A protein surface that mixes positive charges with aromatic rings poses an awkward problem: a binder must cover the rings while finding partners for the polar groups it takes away from water. The site on this glutaredoxin domain-containing protein is such a surface, formed mostly by loops and helices, and the binder was an antibody Fv.

Target: MLKLPIIKIYGANRCHKTQYYIHYFKSRNINFQFYDVEENEFYADELRNLYENRKLNFPTIVIGTKRLRNPKETEIGKELQKLTEK

Starting design: VH: QVQLVQSGAEVKKPGSSVKVSCKASGGSFSRHIISWVRQAPGQGLEWMGGILLIFDTVNYAQKFQGRVTITADESTSTAYMELSSLRSEDTAVYYCARDIEGDGPPGWSFEVWGQGTLVTVSS VL: AIRMTQSPSSVSASVGDRVTITCRASQGIQNYVAWYQQKPGRAPKLLISTANKLQSGVPSRFSGGGSGRGFTLTISSLQLEDFATYYCQQDYSIPLTFGQGTKVEIK

The predicted pose of the binder on its target:
């Protein structure tokens, strides 16, 4: 039984790196929420508040308590593996 | 170490089609984006579309939507671009190109380029 | 589609000169810009990715900068082999788009 927390992707629909991670999670049947920071200022402010510099660098992927700014695929895999081992 | 080798030059009549091949050697084929970029004589670079095999994803520039078909054969590490209903304005060098090897998701900055395939459309 | 506008269209310069090429995006694209050099009859060569990351084997006289909508490519001391056309390219969103090119001519 999967125990994954809700996975959040902050990004933009028109950003191809954002789309890559949307496809990444969809292809693995992993549930996620997509927050478009170009279409919704509330989500843009949420992303700014995740980091001290308040820059809108995306995609940013939240897995559990871990916040991954523009991550490598291996970083995502590592965090997913941690969740399945708990 | 990665090379992209394209099929040879072609001369075509208006209204016909052309299919250009792009064979990759070295490195993983399916984890990279193979794009097609053309350049008419004396003109700039124009992205036509690209394929990412790992997700069966093909994207086309709107200008070419409906006339271009991009495919790939993973077993031979070969990508193909077919352009139909050719016009004289389609005379160009057609390049295949592959994204940067390395960190994170495949990008759309093109580190490796094929040698180019001249397609001449004339009656 | 995101338009990439380069300036100047061409520049004539002497060996040793500092050359700066600018590229402006019609929308914000963070730092998702690449720069290419192309010599006549040859495929483009990637110089810089992500606005300022110099590719392996590219001379250190090349540098890139900018973010958001405005970007630069600088050649700090022009050499004879730098005679070429230079293109910027956004890799933020599909369709990928190139600037119209800047031809650098050696006086």
């Amino acid at each position: 039984m999967l125990k994954l927390p809700i996975i959040k992707i902050y990004g933009a629909n028109r950003c191809h790196k954002t789309q890559y991670y949307i496809h990444y999670f969809k292809s693995r049947n992993i549930n996620f929420q997509f927050y478009d920071v170009e279409e919704n200022e509330f989500y843009a402010d949420e992303l700014r508040n995740l980091y001290e510099n308040r820059k809108l660098n995306f995609p940013t992927i939240v897995i559990g308590t871990k916040r991954l700014r523009n991550p490598k695929e291996t970083e995502i895999g590592k965090e997913l593996q941690k969740l399945t081992e708990k | 170490q990665v090379q992209l080798v394209q099929s040879g030059a072609e001369v075509k009549k208006p209204g016909s089609s052309v299919k250009v091949s792009c064979k990759a050697s070295g490195g993983s084929f399916s984890r990279h984006i193979i794009s097609w970029v053309r350049q008419a004589p004396g003109q700039g670079l124009e992205w036509m579309g690209g394929i990412l095999l790992i997700f069966d994803t093909v994207n086309y520039a709107q200008k070419f939507q409906g006339r271009v078909t991009i495919t790939a054969d993973e077993s031979t590490s070969t990508a193909y671009m077919e352009l139909s209903s050719l016009r004289s304005e389609d005379t160009a060098v057609y390049y295949c190109a592959r994204d940067i090897e390395g960190d994170g998701p495949p990008g759309w900055s093109f580190e490796v380029w094929g040698q180019g395939t001249l397609v001449t459309v004339s009656s | 589609a995101i338009r990439m506008t380069q300036s100047p269209s061409s520049v004539s310069a002497s060996v040793g000169d500092r050359v700066t090429i600018t590229c402006r995006a019609s929308q914000g694209i963070q730092n998702y810009v690449a720069w290419y050099q192309q010599k006549p009859g040859r495929a483009p060569k990637l110089l810089i990715s992500t606005a300022n990351k110099l590719q392996s084997g590219v001379p250190s006289r090349f540098s890139g900068g900018g973010s958001g909508r405005g970007f630069t490519l600088t050649i700090s001391s022009l050499q004879l082999e730098d005679f070429a056309t230079y293109y910027c390219q956004q890799d933020y969103s599909i369709p990928l788009t190139f600037g119209q090119g800047t031809k650098v001519e050696i006086k």

Numbering is sequential along each chain, not an antibody scheme. Binder residues are marked VH or VL, and unmarked residues belong to the target. All structures and binding changes came from computer prediction, and none was measured in the laboratory.

In the starting model, the VL loops met Arg14, Cys15, His16, Lys17, Glu38 and Phe58. The VH loops lay against His16, Tyr20, Tyr21, His23, Tyr24 and Lys72. This design served as the first running best.

With VH p.Gly107Arg, the first candidate was predicted to bind more loosely. The glycine, in CDR-H3, had only grazed His16, and the arginine could not be placed reliably. A long cation may be unwelcome so near Lys17.

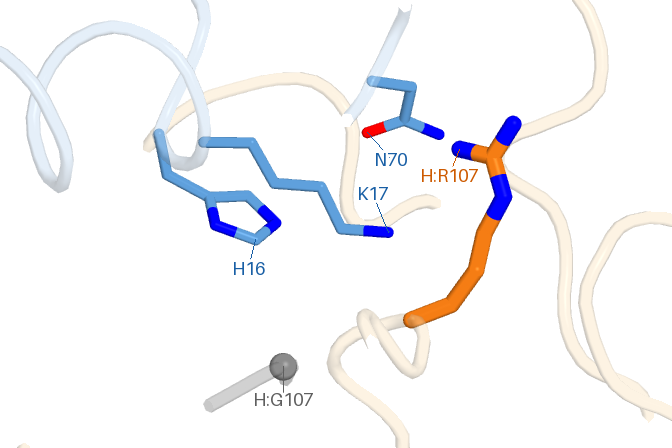
VH p.Gly107Arg overlaid on the earlier pose near His16, Lys17 and Asn70, with the old side chain gray, the new one orange and target residues blue. These views use one predicted model apiece and draw its polar contacts as dashes; only those that persist from model to model count as bonds in the text.

Consider VH p.Phe55Leu + p.Pro106Val. Relative to the running best, predicted affinity fell. The CDR-H2 phenylalanine had rested against Tyr20, His23 and Tyr24, and the CDR-H3 proline against Tyr20. No dependable pose emerged, and neither substitution could be blamed separately.

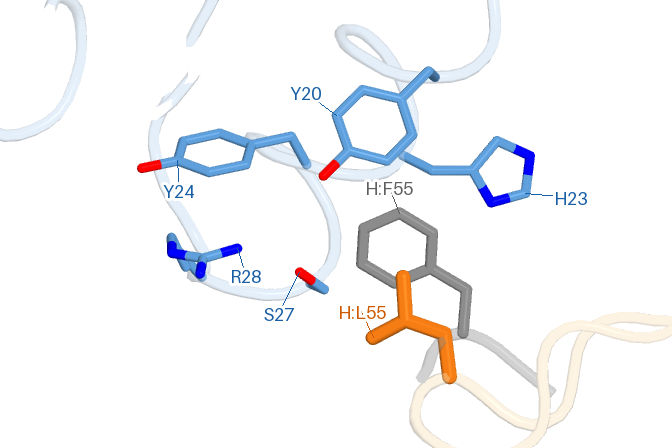
VH p.Phe55Leu overlaid on the earlier pose beside Tyr20, His23 and Tyr24.

Carrying VL p.Gln27Glu, the binder formed a predicted interaction that roughly matched the running best's. This CDR-L1 glutamine had lain against Arg14 and hydrogen-bonded to it. Glutamate could in principle form a salt bridge there, but the pose was uncertain, and the substitution was not kept.

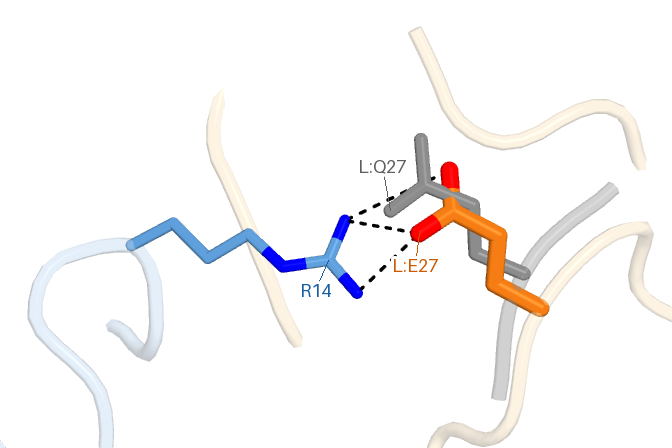
VL p.Gln27Glu beside Arg14.

Provided VH p.Pro105Ile was present, the binder's hold was expected to loosen. The proline had sat against Tyr20 and Tyr21, while the isoleucine's position remained unresolved. Proline both restrains a loop and stacks well on aromatic rings, so hydrophobicity alone may not replace it.

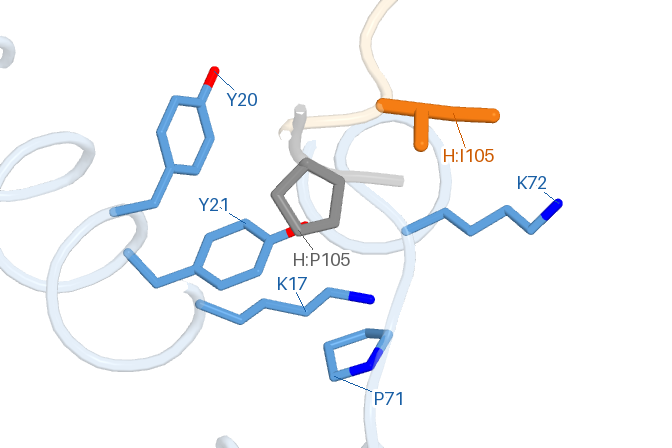
VH p.Pro105Ile near Lys17, Tyr20 and Tyr21.

Next, VL p.Asn31Asp + p.Tyr92Phe was examined. Predicted binding was enhanced, and this candidate became the running best. In CDR-L1, the asparagine had lacked a steady contact, whereas aspartate formed a salt bridge with Arg69. In CDR-L3, phenylalanine gave up the tyrosine's hydrogen bond to Glu38 but kept its packing against Arg14, Cys15 and Phe58 and its backbone bond with His16. VL Asp91 also gained a hydrogen bond to His16 and a salt bridge with Lys17. Better charge pairing is a plausible explanation, although neither substitution was tested alone.

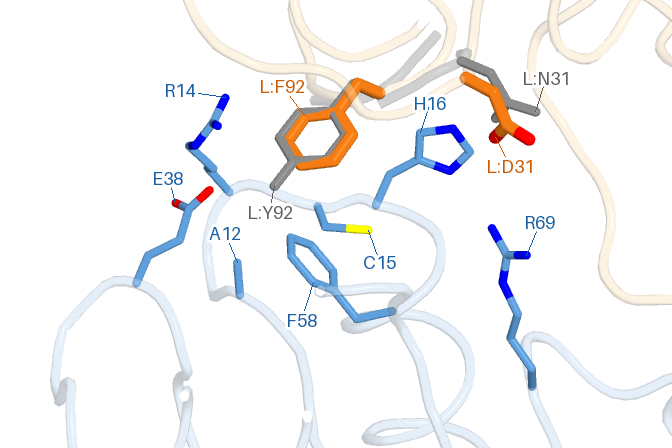
VL p.Asn31Asp + p.Tyr92Phe with Arg14, Cys15, His16, Glu38, Phe58 and Arg69.

The VL p.Asp91Glu candidate, built from this running best, was the weaker binder in the prediction. The aspartate had engaged both His16 and Lys17, and no trustworthy pose was found for glutamate. Since the charge was unchanged, the extra methylene probably spoiled the geometry.

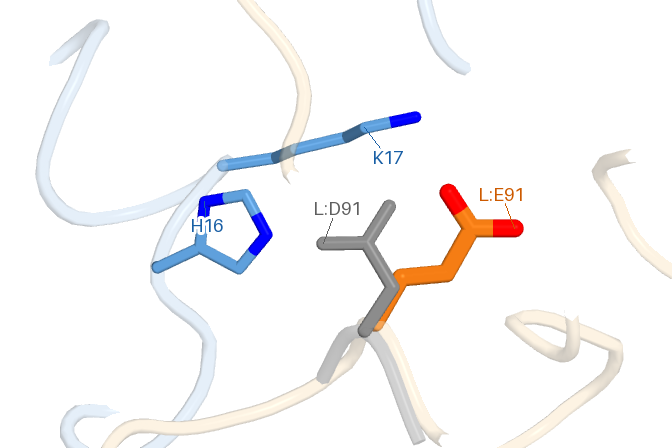
VL p.Asp91Glu beside His16 and Lys17.

With VL p.Gln30Tyr + p.Phe92Trp, the binder was predicted to bind far more loosely. Both original residues had touched Phe58, and the glutamine had hydrogen-bonded to its backbone. Two larger rings may have crowded that spot, but the model could not settle on a pose to show it.

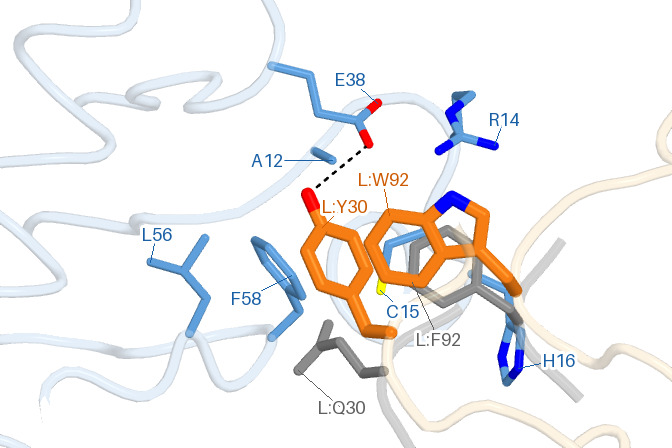
VL p.Gln30Tyr + p.Phe92Trp around Arg14, His16 and Phe58.

Consider VL p.Gln30Met. Computed affinity was neither clearly raised nor lowered, and the running best stayed. Methionine still leaned on Phe58 but lost the bond to its backbone. Elsewhere, the Arg69 salt bridge and contacts with Lys72 and His16 disappeared, while packing on Tyr24 and His16 appeared. The glutamine's hydrogen bond therefore seemed dispensable, at least amid these compensating shifts.

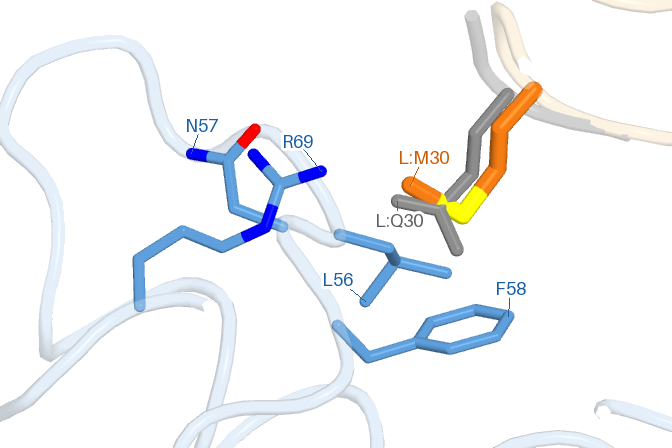
VL p.Gln30Met near Asn57, Phe58 and Arg69.

Carrying VH p.Pro106Met + VL p.Phe92Glu, the binder formed a far weaker predicted interaction. The proline had touched Tyr20 and the phenylalanine Arg14, Cys15 and Phe58; their replacements could not be located with confidence. A carboxylate near Glu38 might be repelled, though the methionine could equally have been responsible.

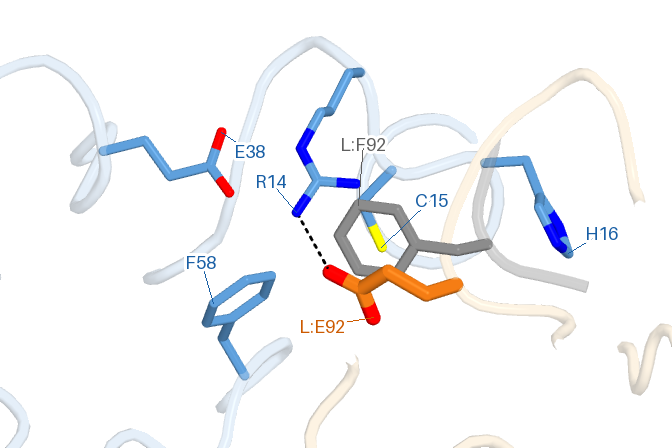
VL p.Phe92Glu near Arg14, Glu38 and Phe58.

Provided VH p.Pro106His was present, the hold was expected to tighten greatly, and this candidate became the running best. Where proline had touched Tyr20, histidine lay along Asn70, Pro71 and Lys72. VH Asp103 gained a backbone-to-backbone bond with Glu73, while VH Leu52 met Tyr20 and VH Phe55 met Tyr24. The hydrogen bond from VH Trp108 to His16 and the Arg69 salt bridge were lost. The compact, polar ring apparently seated CDR-H3 against another target loop, outweighing those losses.

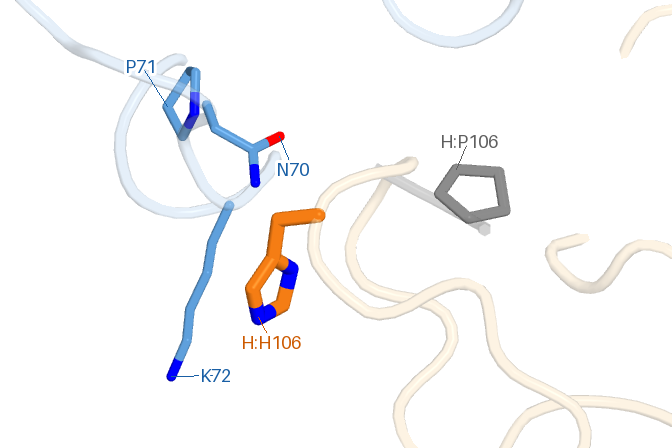
VH p.Pro106His beside Asn70, Pro71 and Lys72, with the old binder overlaid on the new pose.

Here VH p.Phe55Ser + VL p.Phe92Gln was examined. Predicted binding was enhanced, giving a new running best. Serine retained only Tyr20 of the phenylalanine's three partners. Glutamine kept Phe58 and the backbone bond with His16 but released Arg14 and Cys15. A few other contacts lapsed, including a salt bridge from VH Arg31 to Glu73. In exchange, VH Glu101 paired with Lys72, and the backbone of VH His106 bonded to Lys17 and Asn70. Shedding bulk may have let CDR-H3 settle, though the credit could not be divided.

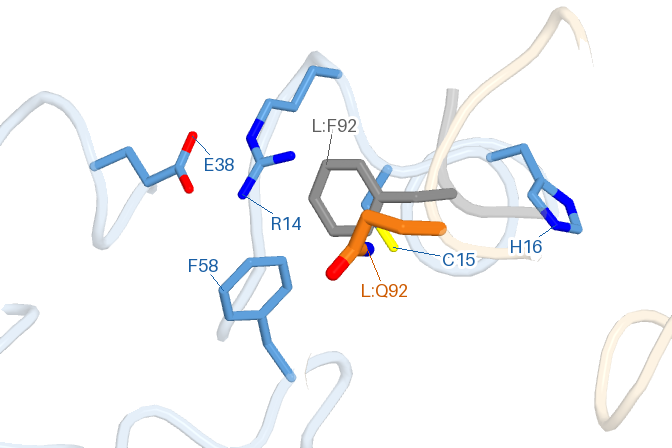
VL p.Phe92Gln near Arg14, Cys15, His16 and Phe58.

The VH p.His106Tyr + VL p.Gln92Thr candidate, built from the running best, was predicted to be much the weaker binder. The histidine had bonded to Lys17 and Asn70, and the glutamine to His16. No reliable pose remained. Tyrosine may have been too long for the histidine's niche, or branched threonine may have disturbed CDR-L3.

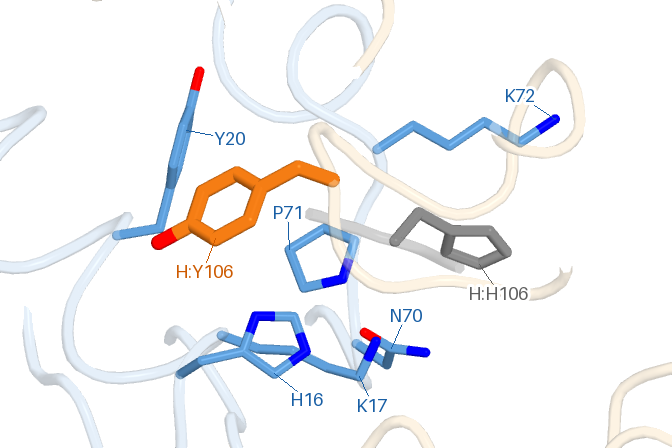
VH p.His106Tyr overlaid on the earlier pose near Lys17, Asn70, Pro71 and Lys72.

With VH p.Trp108Pro, the binder was predicted to bind much like the running best, which was retained. Tryptophan had rested on His16, whereas proline made no lasting contact, and VH His106 lost its backbone bond to Lys17. The large ring apparently contributed little in this setting.

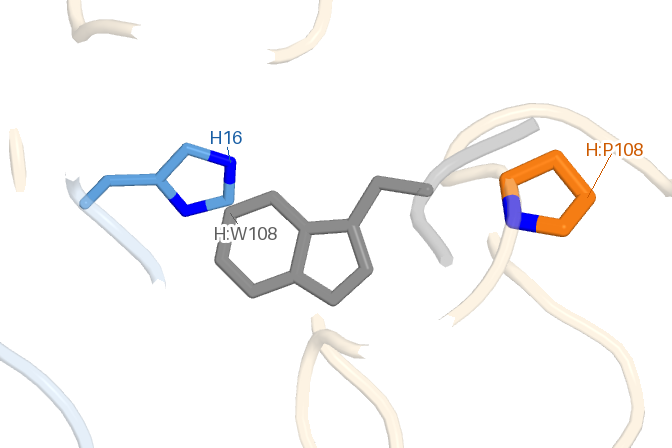
VH p.Trp108Pro beside His16.

Consider VL p.Asp31Glu. Predicted affinity was lowered. The aspartate's salt bridge with Arg69 was present again in the running best, but glutamate found no steady partner, and VL Gln92 lost touch with Phe58. As at VL position 91, length seemed to matter as well as charge.

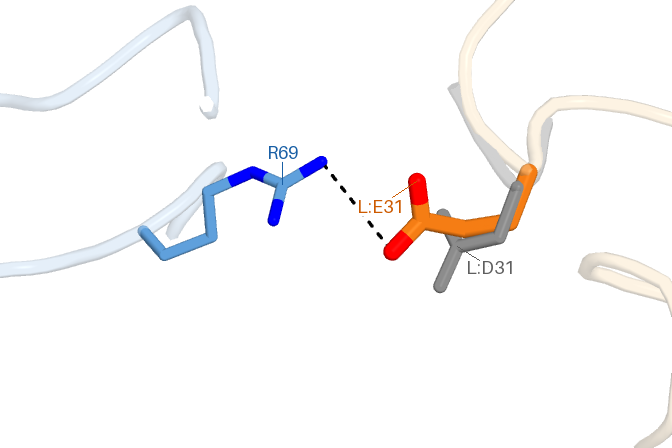
VL p.Asp31Glu beside Arg69.

Carrying VH p.Asp103Thr, the binder formed a weaker predicted interaction. The aspartate had packed against Lys72 and Thr74 and hydrogen-bonded to the backbones of Glu73 and Thr74 and to the Thr74 side chain. Threonine merely brushed Glu73, and VL contacts with Asn70 and Phe58 also went. A carboxylate can accept several bonds at the start of a helix, which a single hydroxyl probably could not reproduce.

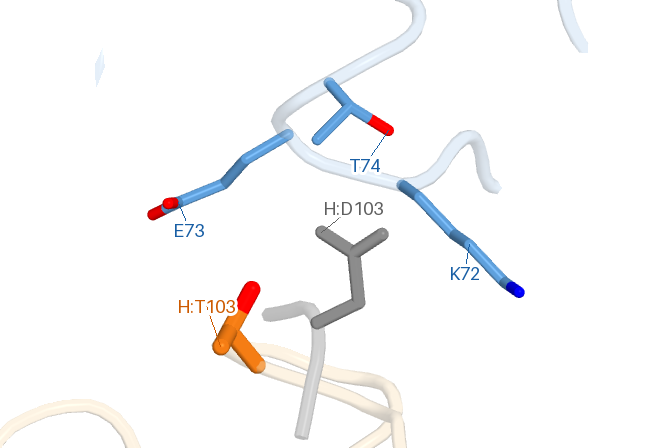
VH p.Asp103Thr near Lys72, Glu73 and Thr74.

Provided VH p.Pro105Ile was present, now in the current running best, the hold was again expected to loosen. Proline had packed against Lys17, Tyr20 and Tyr21, with a backbone bond to Lys17; isoleucine kept only Tyr20. VH Asp103 lost contacts with Lys72 and Glu73, and VL Tyr32 with Asn70, suggesting that the proline had shaped the loop for its neighbours.

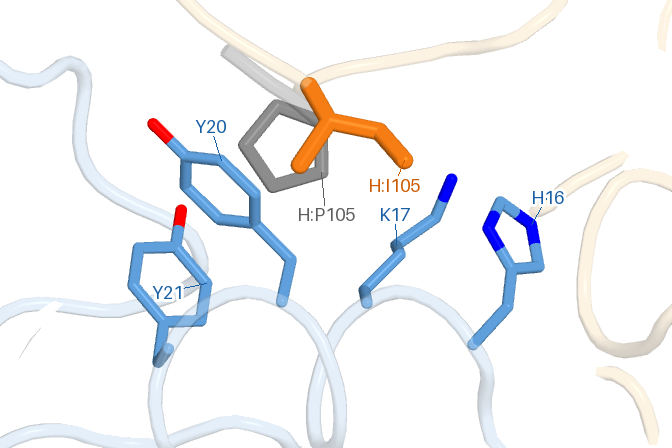
VH p.Pro105Ile with Lys17, Tyr20 and Tyr21.

Here VH p.Gly107Thr was examined. Predicted binding was enhanced, and the candidate became the running best. Threonine, like glycine, scarcely reached Lys17, so its own contacts did not explain the gain. VH His106 added packing against Pro71, perhaps because a small branched neighbour steadied the loop without arginine's bulk and charge.

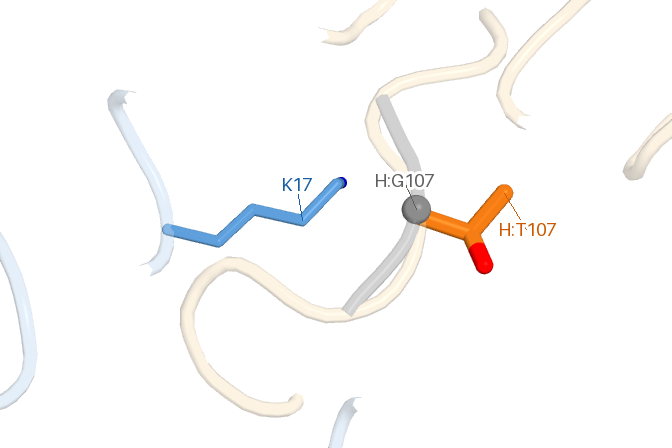
VH p.Gly107Thr beside Lys17.

That candidate was the best overall, with a confidently modelled interface and far better predicted binding than the start. It carried VH p.Phe55Ser + p.Pro106His + p.Gly107Thr and VL p.Asn31Asp + p.Tyr92Gln.

Final design: VH: QVQLVQSGAEVKKPGSSVKVSCKASGGSFSRHIISWVRQAPGQGLEWMGGILLISDTVNYAQKFQGRVTITADESTSTAYMELSSLRSEDTAVYYCARDIEGDGPHTWSFEVWGQGTLVTVSS VL: AIRMTQSPSSVSASVGDRVTITCRASQGIQDYVAWYQQKPGRAPKLLISTANKLQSGVPSRFSGGGSGRGFTLTISSLQLEDFATYYCQQDQSIPLTFGQGTKVEIK

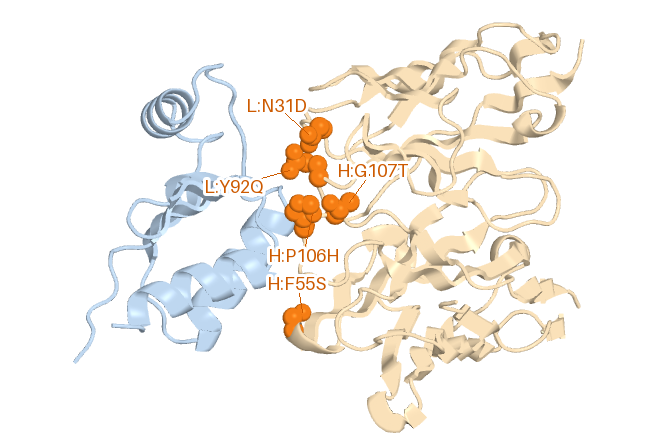
The final complex, with the target pale blue, the binder pale orange and side chains that differ from the start as orange spheres.

For this target, the predictions favor a well-shaped CDR-H3: aspartate at VH 103 to bond with Glu73 and Thr74, proline at VH 105 against Lys17 and the two tyrosines, histidine at VH 106 along Asn70 to Lys72, and threonine at VH 107. In VL, they favor short acids, with Asp91 facing His16 and Lys17 and Asp31 facing Arg69. Glutamine suits VL 92, keeping the backbone bond with His16, in combination with serine at VH 55. VL 27, VL 30 and VH 108 each tolerated the single substitution tested alone there.

The predictions argue against lengthening either VL aspartate, putting threonine at VH 103 or isoleucine at VH 105, and placing arginine at VH 107. Larger rings at VL 30, VL 92 and VH 106 also look risky, although these were tried only in paired substitutions. Overall, the modelled site rewards precisely placed polar groups more than added bulk.